# Substitutions in an antibody Fv designed against a bacterial plasmid stabilization system protein

The target was a bacterial plasmid stabilization system protein: MHNIFYTPQAQKDLADIRDFIEKNDPEIAIKVIETIFFYINNLSLFPHIGKQSNSQLWCREIIEPTFRYRIIYEYDGTHVRVVAIFKYKNM

The starting Fv, numbered sequentially along each chain, was: VH: QVQLVQSGPEVKKPGASVKVSCKASGYTFNDHIISWVRQAPGQGLEWLGWIKPVYDKPNYAQKFQGRVTMTTDTSTSTASMELRSLRSDDTAVYYCARERLIVLDISELSYTRALDPWGQGTLVTVSS VL: DIQMTQSPVSLSASVGDRVTITCRASQSIGKNLNWYQQKPGRAPKLLIYYASRLHTGGPSRFSGRGSETEFSLTISSLQPEDFATYYCQQLTETTSTFGQGTKLEIK

In silico complex, binder last:
């Protein structure tokens, strides 16, 4: 199992997502954050499942498919580092 | 309502196999783990393992490695557990449960896990 | 493997009593401990998660405490509907272990 670390930007992204949604629906905000954590946590066992970046070989992305968030992470063979999380608007 | 509904009771002979199914409704099946737990008559709870539906990937308790197979069918939101080479001490109620990841604090990036809800249970009796 | 040991194994108490059930882990589990209530013939129900967090809809007379290796569940004023068996559980991403249970009987 791989440890998962978050950059300050990814931590801020999570807080921003929660804050934006909870203004209208606090229950949905909780579900969204829990779902994002679920898919991030899967990377502890499956760090290679993300689509690899064209520009950096250790930079990858996964899609959280229920609420449609992109999760950008780095994997150096030892650690998983979540870099950014944002809404996947075009699908 | 979030609900897990299990298949009916089974009576088996030693050496046989049993398959218990668990149908989920009221939530997004792929986004949660399904855990399996059993309880022998008059005894406590014993964890058998879990499966992640989105990857159809199980993780088994060491005691049951080699005897248990867990699968999912995401098109029907159904989890199944098969226990092989049954013995009389496998007589138990078998439960499925949804394993939730519960957010504690976003600023600290902290969460925990718990089983909620549980299915109604499936009695499996192994006797000669 | 992490062992979870509950005490007492059983206990009798009167309506209105304050009761405390304990759970000890063989190694530190932080606060990753849950409590479940199981009534006869029924599936367990989540009562407390993360050592001290009351699950939604649970009665406020239930509280949990502890960290690392020592945990307790307290019922501040026992009600007739609280007779049940209570289980603690450690739950990590890869493993789970339950305590052997504490049967609470109402006098």
């Amino acid at each position: 199992m791989h440890n998962i670390f978050y950059t300050p930007q990814a931590q801020k992204d999570l807080a921003d997502i929660r804050d934006f949604i909870e203004k209208n629906d606090p229950e949905i905000a909780i579900k969204v954050i829990e779902t994002i954590f679920f898919y991030i946590n899967n990377l502890s066992l499956f760090p290679h499942i993300g689509k690899q970046s064209n520009s950096q070989l250790w930079c990858r992305e996964i899609i959280e498919p229920t609420f449609r968030y992109r999760i950008i992470y780095e994997y150096d063979g030892t650690h998983v580092r979540v870099v950014a999380i944002f809404k996947y608007k075009n699908m | 309502q979030v609900q897990l509904v299990q298949s009916g009771p089974e009576v088996k002979k030693p050496g046989a196999s049993v398959k218990v199914s668990c149908k989920a409704s009221g939530y997004t099946f792929n986004d949660h783990i399904i855990s399996w737990v059993r309880q022998a008559p008059g005894q406590g709870l014993e964890w058998l393992g879990w499966i992640k539906p989105v990857y159809d990937k199980p993780n088994y308790a060491q005691k049951f490695q080699g005897r248990v197979t867990m699968t999912t069918d995401t098109s029907t939101s159904t989890a199944s557990m098969e226990l092989r080479s049954l013995r009389s001490d496998d007589t138990a109620v078998y439960y499925c449960a949804r394993e939730r990841l519960i957010v504690l604090d976003i600023s600290e990036l902290s969460y925990t896990r718990a089983l909620d809800p549980w299915g109604q249970g499936t009695l499996v009796t192994v006797s000669s | 493997d992490i062992q979870m040991t509950q005490s007492p194994v059983s206990l009798s108490a009167s309506v209105g009593d304050r009761v405390t059930i304990t759970c000890r882990a063989s190694q530190s589990i932080g606060k990753n401990l849950n409590w479940y209530q199981q009534k006869p013939g029924r599936a367990p129900k989540l009562l407390i998660y993360y050592a001290s967090r009351l699950h939604t809809g649970g009665p406020s007379r239930f509280s949990g405490r502890g960290s690392e290796t020592e945990f307790s569940l307290t019922i501040s004023s026992l009600q007739p509907e609280d007779f049940a068996t209570y289980y603690c559980q450690q739950l990590t991403e890869t493993t789970s272990t339950f305590g052997q249970g504490t049967k609470l009987e109402i006098k």

Every structure and binding outcome described here was computed rather than measured.

(1) The first candidate carried VH D31F in CDR-H1, where the aspartate hydrogen-bonded to target Tyr39 and Thr66, rested against Tyr39 and lay near the like charge of Glu64. Predicted binding was much weaker than for the starting design. No reliable pose emerged, which suggested that removing a possible repulsion did not repay the loss of the hydrogen bonds and the added bulk.

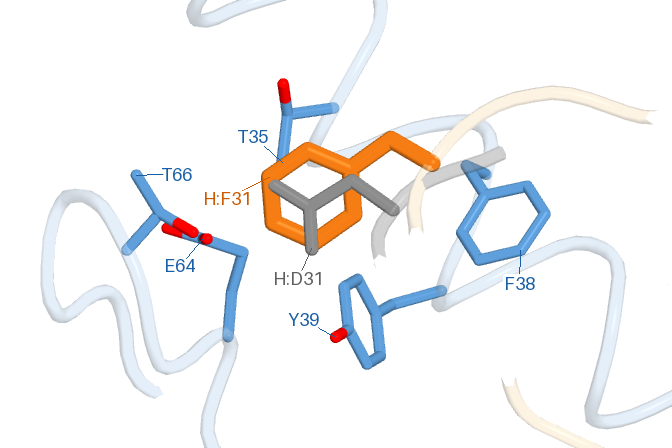
VH D31F is shown with the old side chain in gray, the new one in orange, and target residues including Tyr39, Glu64 and Thr66 in blue. Only one of the repeated predictions is pictured each time, with dashes for its possible hydrogen bonds; some don't hold up in repeat predictions, and the text doesn't count them.

(2) VH I106T changed a CDR-H3 isoleucine that lay against the helical target residues Leu14, Ala15, Arg18 and Ile33. This candidate was predicted to bind far worse than the start, and its placement was uncertain. Threonine keeps a branched shape, but its hydroxyl was probably costly to bury in this largely nonpolar patch.

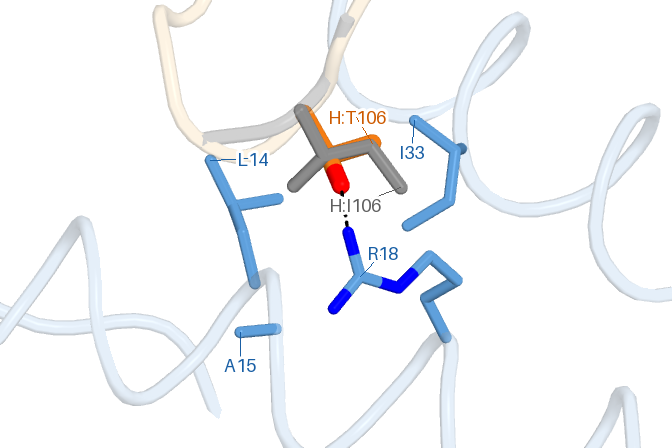
VH I106T is shown beside target Leu14, Ala15, Arg18 and Ile33.

(3) VH I106Y replaced the same isoleucine, offering an aromatic ring to target Leu14, Ala15, Arg18 and Ile33. Predicted binding was weaker than for the start. The complex could not be modelled with confidence, although tyrosine may simply have been too large for the site.

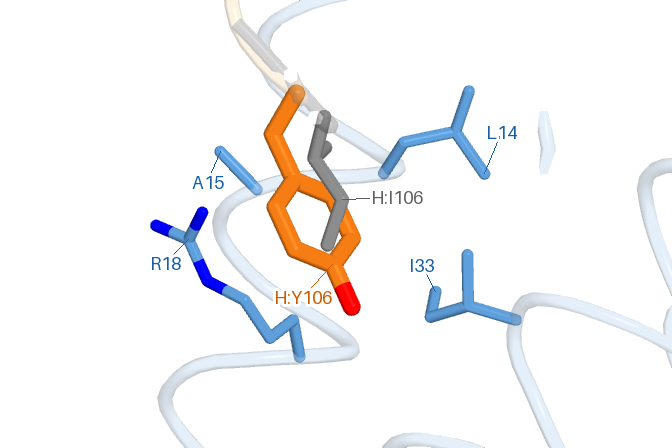
Target Leu14, Ala15, Arg18 and Ile33 are drawn around VH I106Y.

(4) VH I106V shortened the isoleucine on that patch by one carbon. The candidate was predicted to bind better and became the running best, so later candidates inherited the substitution. Valine kept the contacts with target Leu14, Arg18 and Ile33 but not with Ala15. A compact, branched hydrocarbon may have fitted more comfortably, though the contacts alone did not explain the gain.

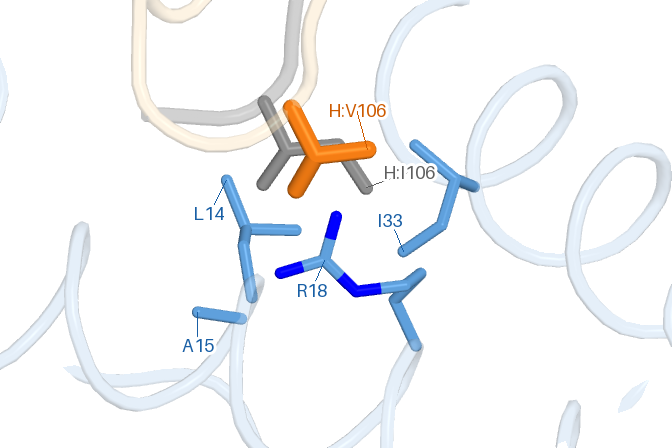
VH I106V appears with target Leu14, Ala15, Arg18 and Ile33.

(5) In CDR-L3, VL E93I replaced a glutamate that, in the running best, touched target Met1 and hydrogen-bonded to Ser44. Much weaker binding was predicted. Isoleucine still touched Met1, but its side chain cannot form hydrogen bonds, and losing the link to Ser44 with nothing in return was the likely cost.

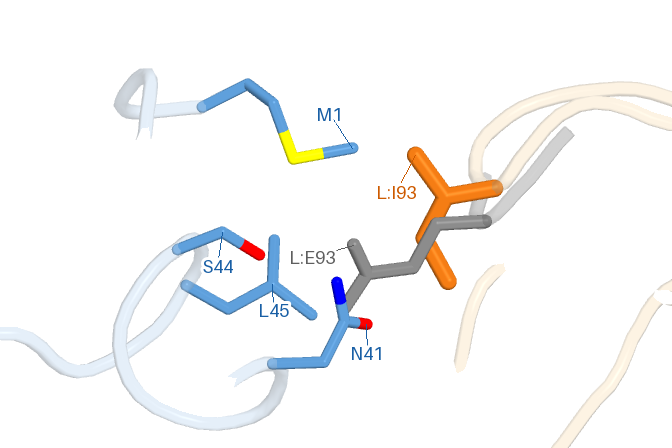
VL E93I is shown near target Met1, Asn41, Ser44 and Leu45.

(6) VH L101Y enlarged a CDR-H3 leucine that sat against target Phe37. This candidate was predicted to bind worse than the running best. Tyrosine contacted target Phe38 and Asn41 instead, and VL Glu93 lost its hydrogen bond to target Ser44. The ring apparently could not take over the leucine's place and disturbed the neighboring interface.

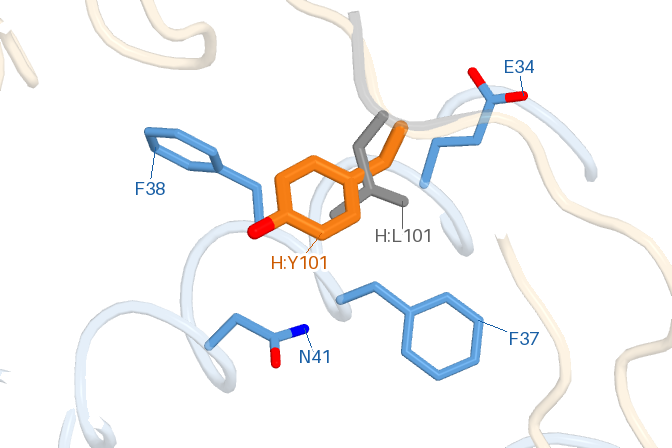
VH L101Y is drawn with target Glu34, Phe37, Phe38 and Asn41.

(7) VH D31W put the largest aromatic side chain in place of the aspartate bonded to target Tyr39 and Thr66. Predicted binding fell far below that of the running best, with no dependable pose. Like phenylalanine, tryptophan presumably crowded the site without reproducing the carboxylate's hydrogen bonds.

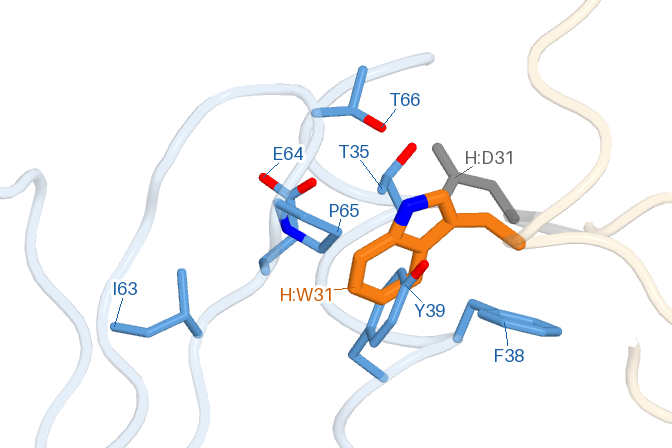
VH D31W is laid onto the earlier design's pose, near target Tyr39, Glu64 and Thr66.

(8) VH I102G removed a CDR-H3 side chain that only grazed target Glu34. The candidate was predicted to bind far worse than the running best and could not be placed reliably. So slight a contact did not account for the loss. Glycine may have loosened the loop between VH Leu101 and Val103, both of which met target Phe37.

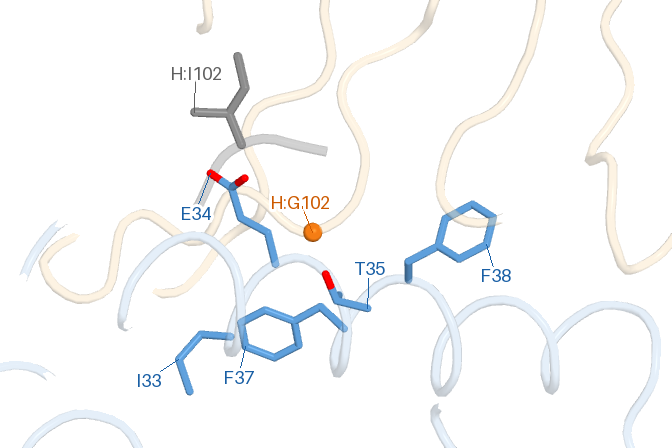
VH I102G is overlaid on the earlier design's pose, beside target Glu34, Phe37 and Phe38.

(9) VH V106G stripped away the valine side chain that contacted target Leu14, Arg18 and Ile33. Relative to the running best, predicted binding was much weaker. The pose was uncertain, but glycine probably left the patch uncovered and the loop more mobile. Together, the substitutions here pointed to a need for a modestly sized aliphatic residue.

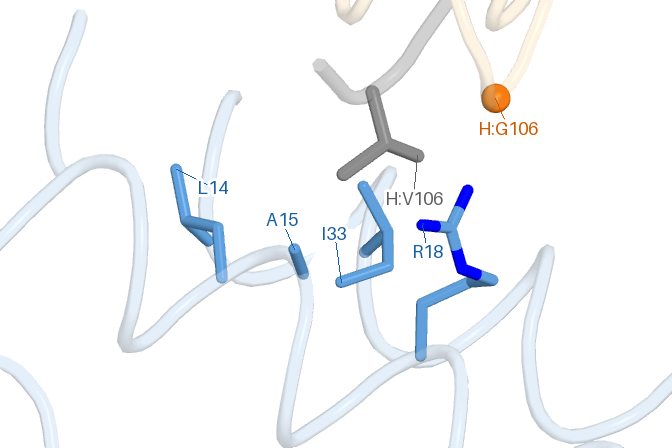
VH V106G is placed on the earlier design's pose, with target Leu14, Ala15, Arg18 and Ile33.

(10) VH I33F introduced a ring in CDR-H1, where the isoleucine made only marginal contact with target Phe38. The prediction was for far worse binding than the running best. No trustworthy arrangement of the complex was found. The light original contact offered little explanation, though phenylalanine may have crowded the target or the adjacent antibody loops.

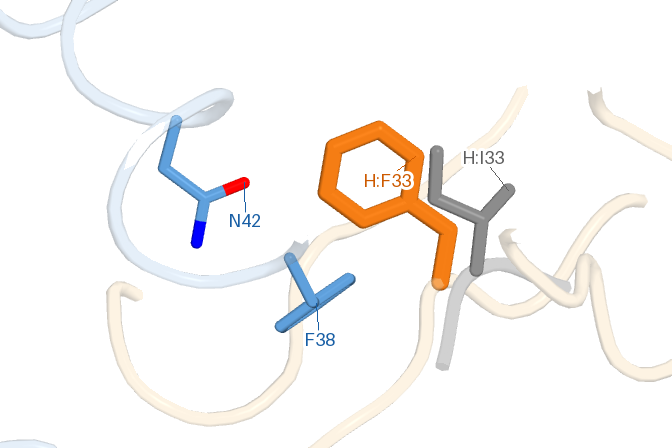
VH I33F is shown next to target Phe38 and Asn42.

(11) VH D31S exchanged the aspartate that bonded to target Tyr39 and Thr66, near Glu64, for a small, neutral, polar residue. Predicted binding was weaker than for the running best. Serine touched target Phe38 but made neither hydrogen bond, and VH Val103 lost its backbone bond to target Glu34. Serine did less harm than the aromatic residues, but was probably too short to reach the aspartate's partners.

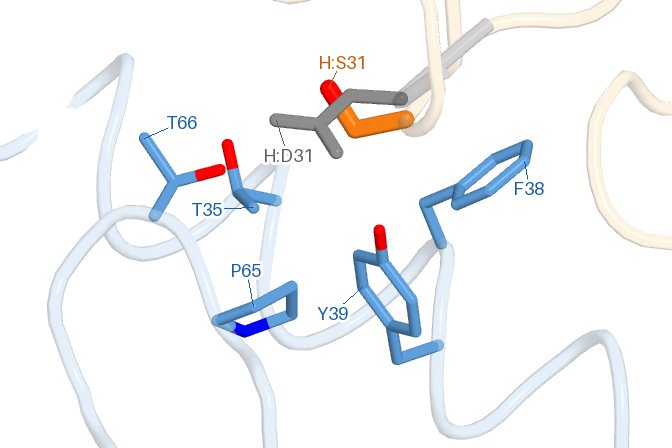
VH D31S appears among target Thr35, Phe38, Tyr39, Pro65 and Thr66.

(12) In CDR-H2, VH Y55E replaced a tyrosine that lay across target Asn42, Phe46 and Ile49. The candidate was predicted to bind worse than the running best. Glutamate retained only the Phe46 contact, and a narrow, charged side chain was probably a poor cover for this mostly hydrophobic surface.

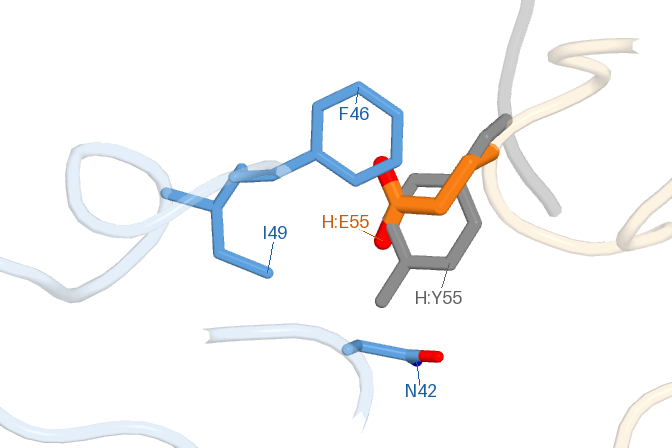
Target Asn42, Phe46 and Ile49 are drawn beside VH Y55E.

(13) VH L101R put a long, positively charged side chain where leucine had met target Phe37. Predicted binding was much weaker than for the running best, and the new contacts could not be assigned with confidence. Burying a guanidinium group at a site suited to leucine was a plausible penalty.

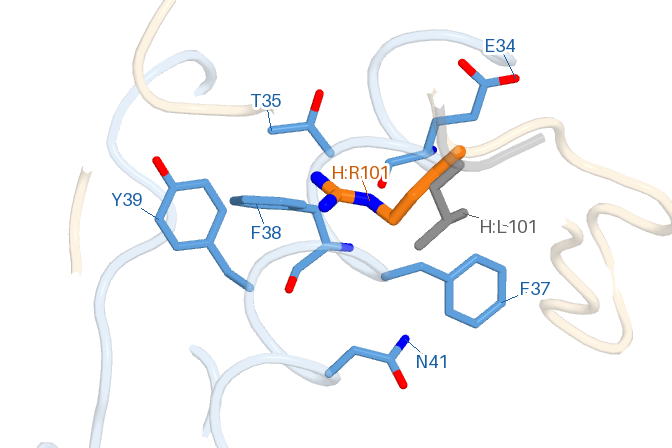
VH L101R is superimposed on the earlier design's pose, near target Glu34, Phe37 and Phe38.

(14) VH V103M lengthened a CDR-H3 valine that nestled against target Ile33, Glu34 and Phe37 and made a backbone hydrogen bond to Glu34. Binding was predicted to be worse than for the running best. Methionine preserved that bond and the Ile33 contact but no longer packed against Glu34 or Phe37, while VH Val106 gained contact with target Ala15. The short, branched valine seemed the closer match to this helix.

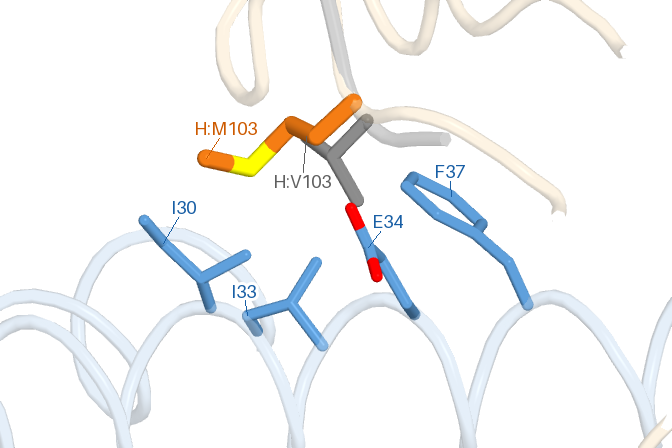
VH V103M is shown with target Ile30, Ile33, Glu34 and Phe37.

(15) VH L101G deleted the leucine side chain resting on target Phe37. This candidate was predicted to bind far worse than the running best and yielded no reliable pose. Lost packing and greater loop flexibility could both have contributed. As neither tyrosine nor arginine had matched leucine either, the site appeared to favor a medium-sized nonpolar residue.

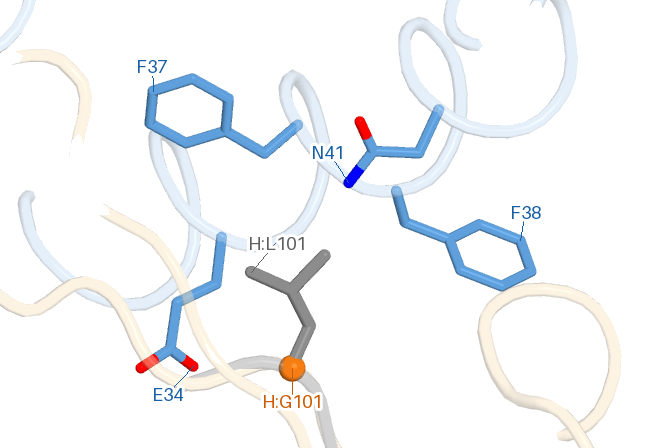
VH L101G is drawn alongside target Glu34, Phe37, Phe38 and Asn41.

(16) VL E93M substituted a flexible, nonpolar side chain for the glutamate that touched target Met1 and bonded to Ser44. Predicted binding was weaker than for the running best. Methionine contacted target Met1, Asn41 and Leu45, while VH Leu101 gained contact with target Phe38 and VH Arg113 hydrogen-bonded to target Asn41. These additions may have softened the loss compared with isoleucine, but apparently did not make up for the Ser44 bond.

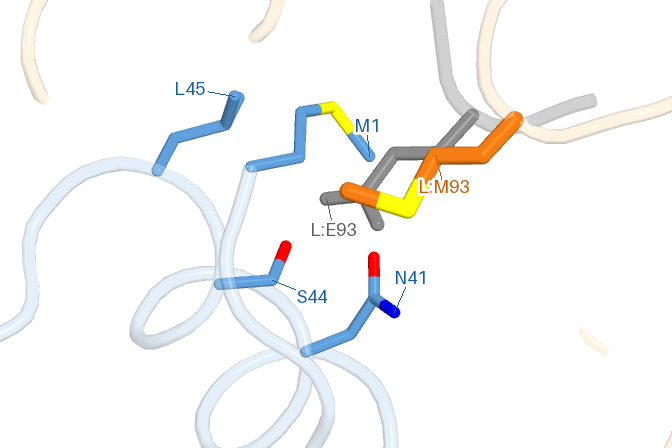
VL E93M appears beside target Met1, Asn41, Ser44 and Leu45.

(17) VH N30E added a negative charge in CDR-H1, where asparagine only brushed target Phe38 and Tyr39. The candidate was predicted to bind worse than the running best. Glutamate remained just as peripheral, and VL Glu93 even gained a hydrogen bond to target Asn41, so the contacts left this result unexplained.

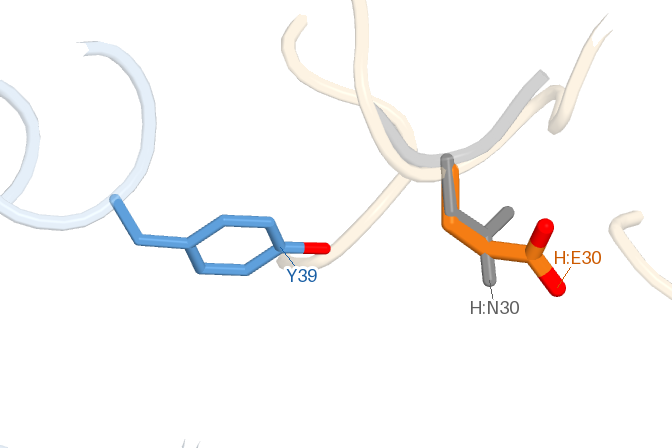
VH N30E is shown with target Tyr39.

(18) VH K52L replaced a CDR-H2 lysine that both touched and hydrogen-bonded to target Asn42. Predicted binding was much stronger, and the candidate became the running best. Leucine gave up the hydrogen bond but packed against target Phe38, Asn42 and Phe46. VL Glu93 gained a hydrogen bond to target Asn41, whereas VH Tyr55 lost contact with target Phe46 and VL Thr94 with target Met1. A hydrocarbon probably suited the space between the aromatic rings better than a charge that was costly to remove from water.

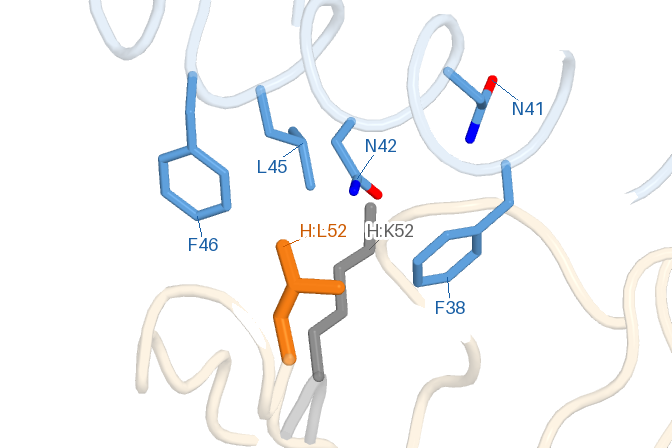
VH K52L is drawn with target Phe38, Asn41, Asn42, Leu45 and Phe46.

The overall best design carried VH K52L/I106V. It was predicted to bind far better than the start, and its interface was modelled with confidence. Its sequence was: VH: QVQLVQSGPEVKKPGASVKVSCKASGYTFNDHIISWVRQAPGQGLEWLGWILPVYDKPNYAQKFQGRVTMTTDTSTSTASMELRSLRSDDTAVYYCARERLIVLDVSELSYTRALDPWGQGTLVTVSS VL: DIQMTQSPVSLSASVGDRVTITCRASQSIGKNLNWYQQKPGRAPKLLIYYASRLHTGGPSRFSGRGSETEFSLTISSLQPEDFATYYCQQLTETTSTFGQGTKLEIK

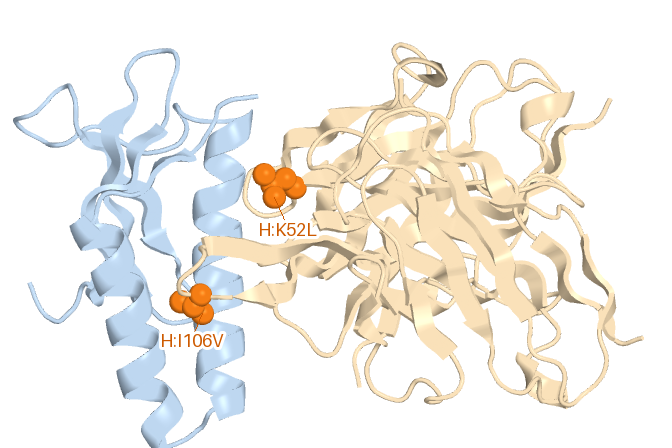
The final complex is shown with the target in pale blue, the Fv in pale orange and the side chains that differ from the start as orange spheres.

The predictions favored a binder that covered the target's exposed hydrophobic surface with aliphatic side chains of well-matched size. These were leucine at VH 52 against target Phe38 and Phe46, leucine at VH 101 against Phe37 and Phe38, valine at VH 103 against Ile33 and Phe37, and valine at VH 106 against Leu14, Arg18 and Ile33. Tyrosine was preferred to glutamate at VH 55, beside target Asn42 and Ile49.

Around this core, the predictions favored carboxylates with specific hydrogen-bond partners: VH Asp31 with target Tyr39 and Thr66, despite the nearby Glu64, and VL Glu93 with target Asn41 and Ser44. The final model also retained the salt bridge from VH Arg100 to target Glu34 and the contacts of VH Trp50 with target Leu45, VH Leu109 with target Tyr6 and Gln11, and VH Tyr111 with target Phe37 and Asn41, although no substitution tested these.

The predictions disfavored glycine at VH 101, 102 and 106, aromatic rings at VH 31, 33, 101 and 106, a longer side chain at VH 103 and glutamate at VH 30. They also went against placing polar or charged groups on the hydrophobic patches, or trading the carboxylates' hydrogen bonds for extra packing.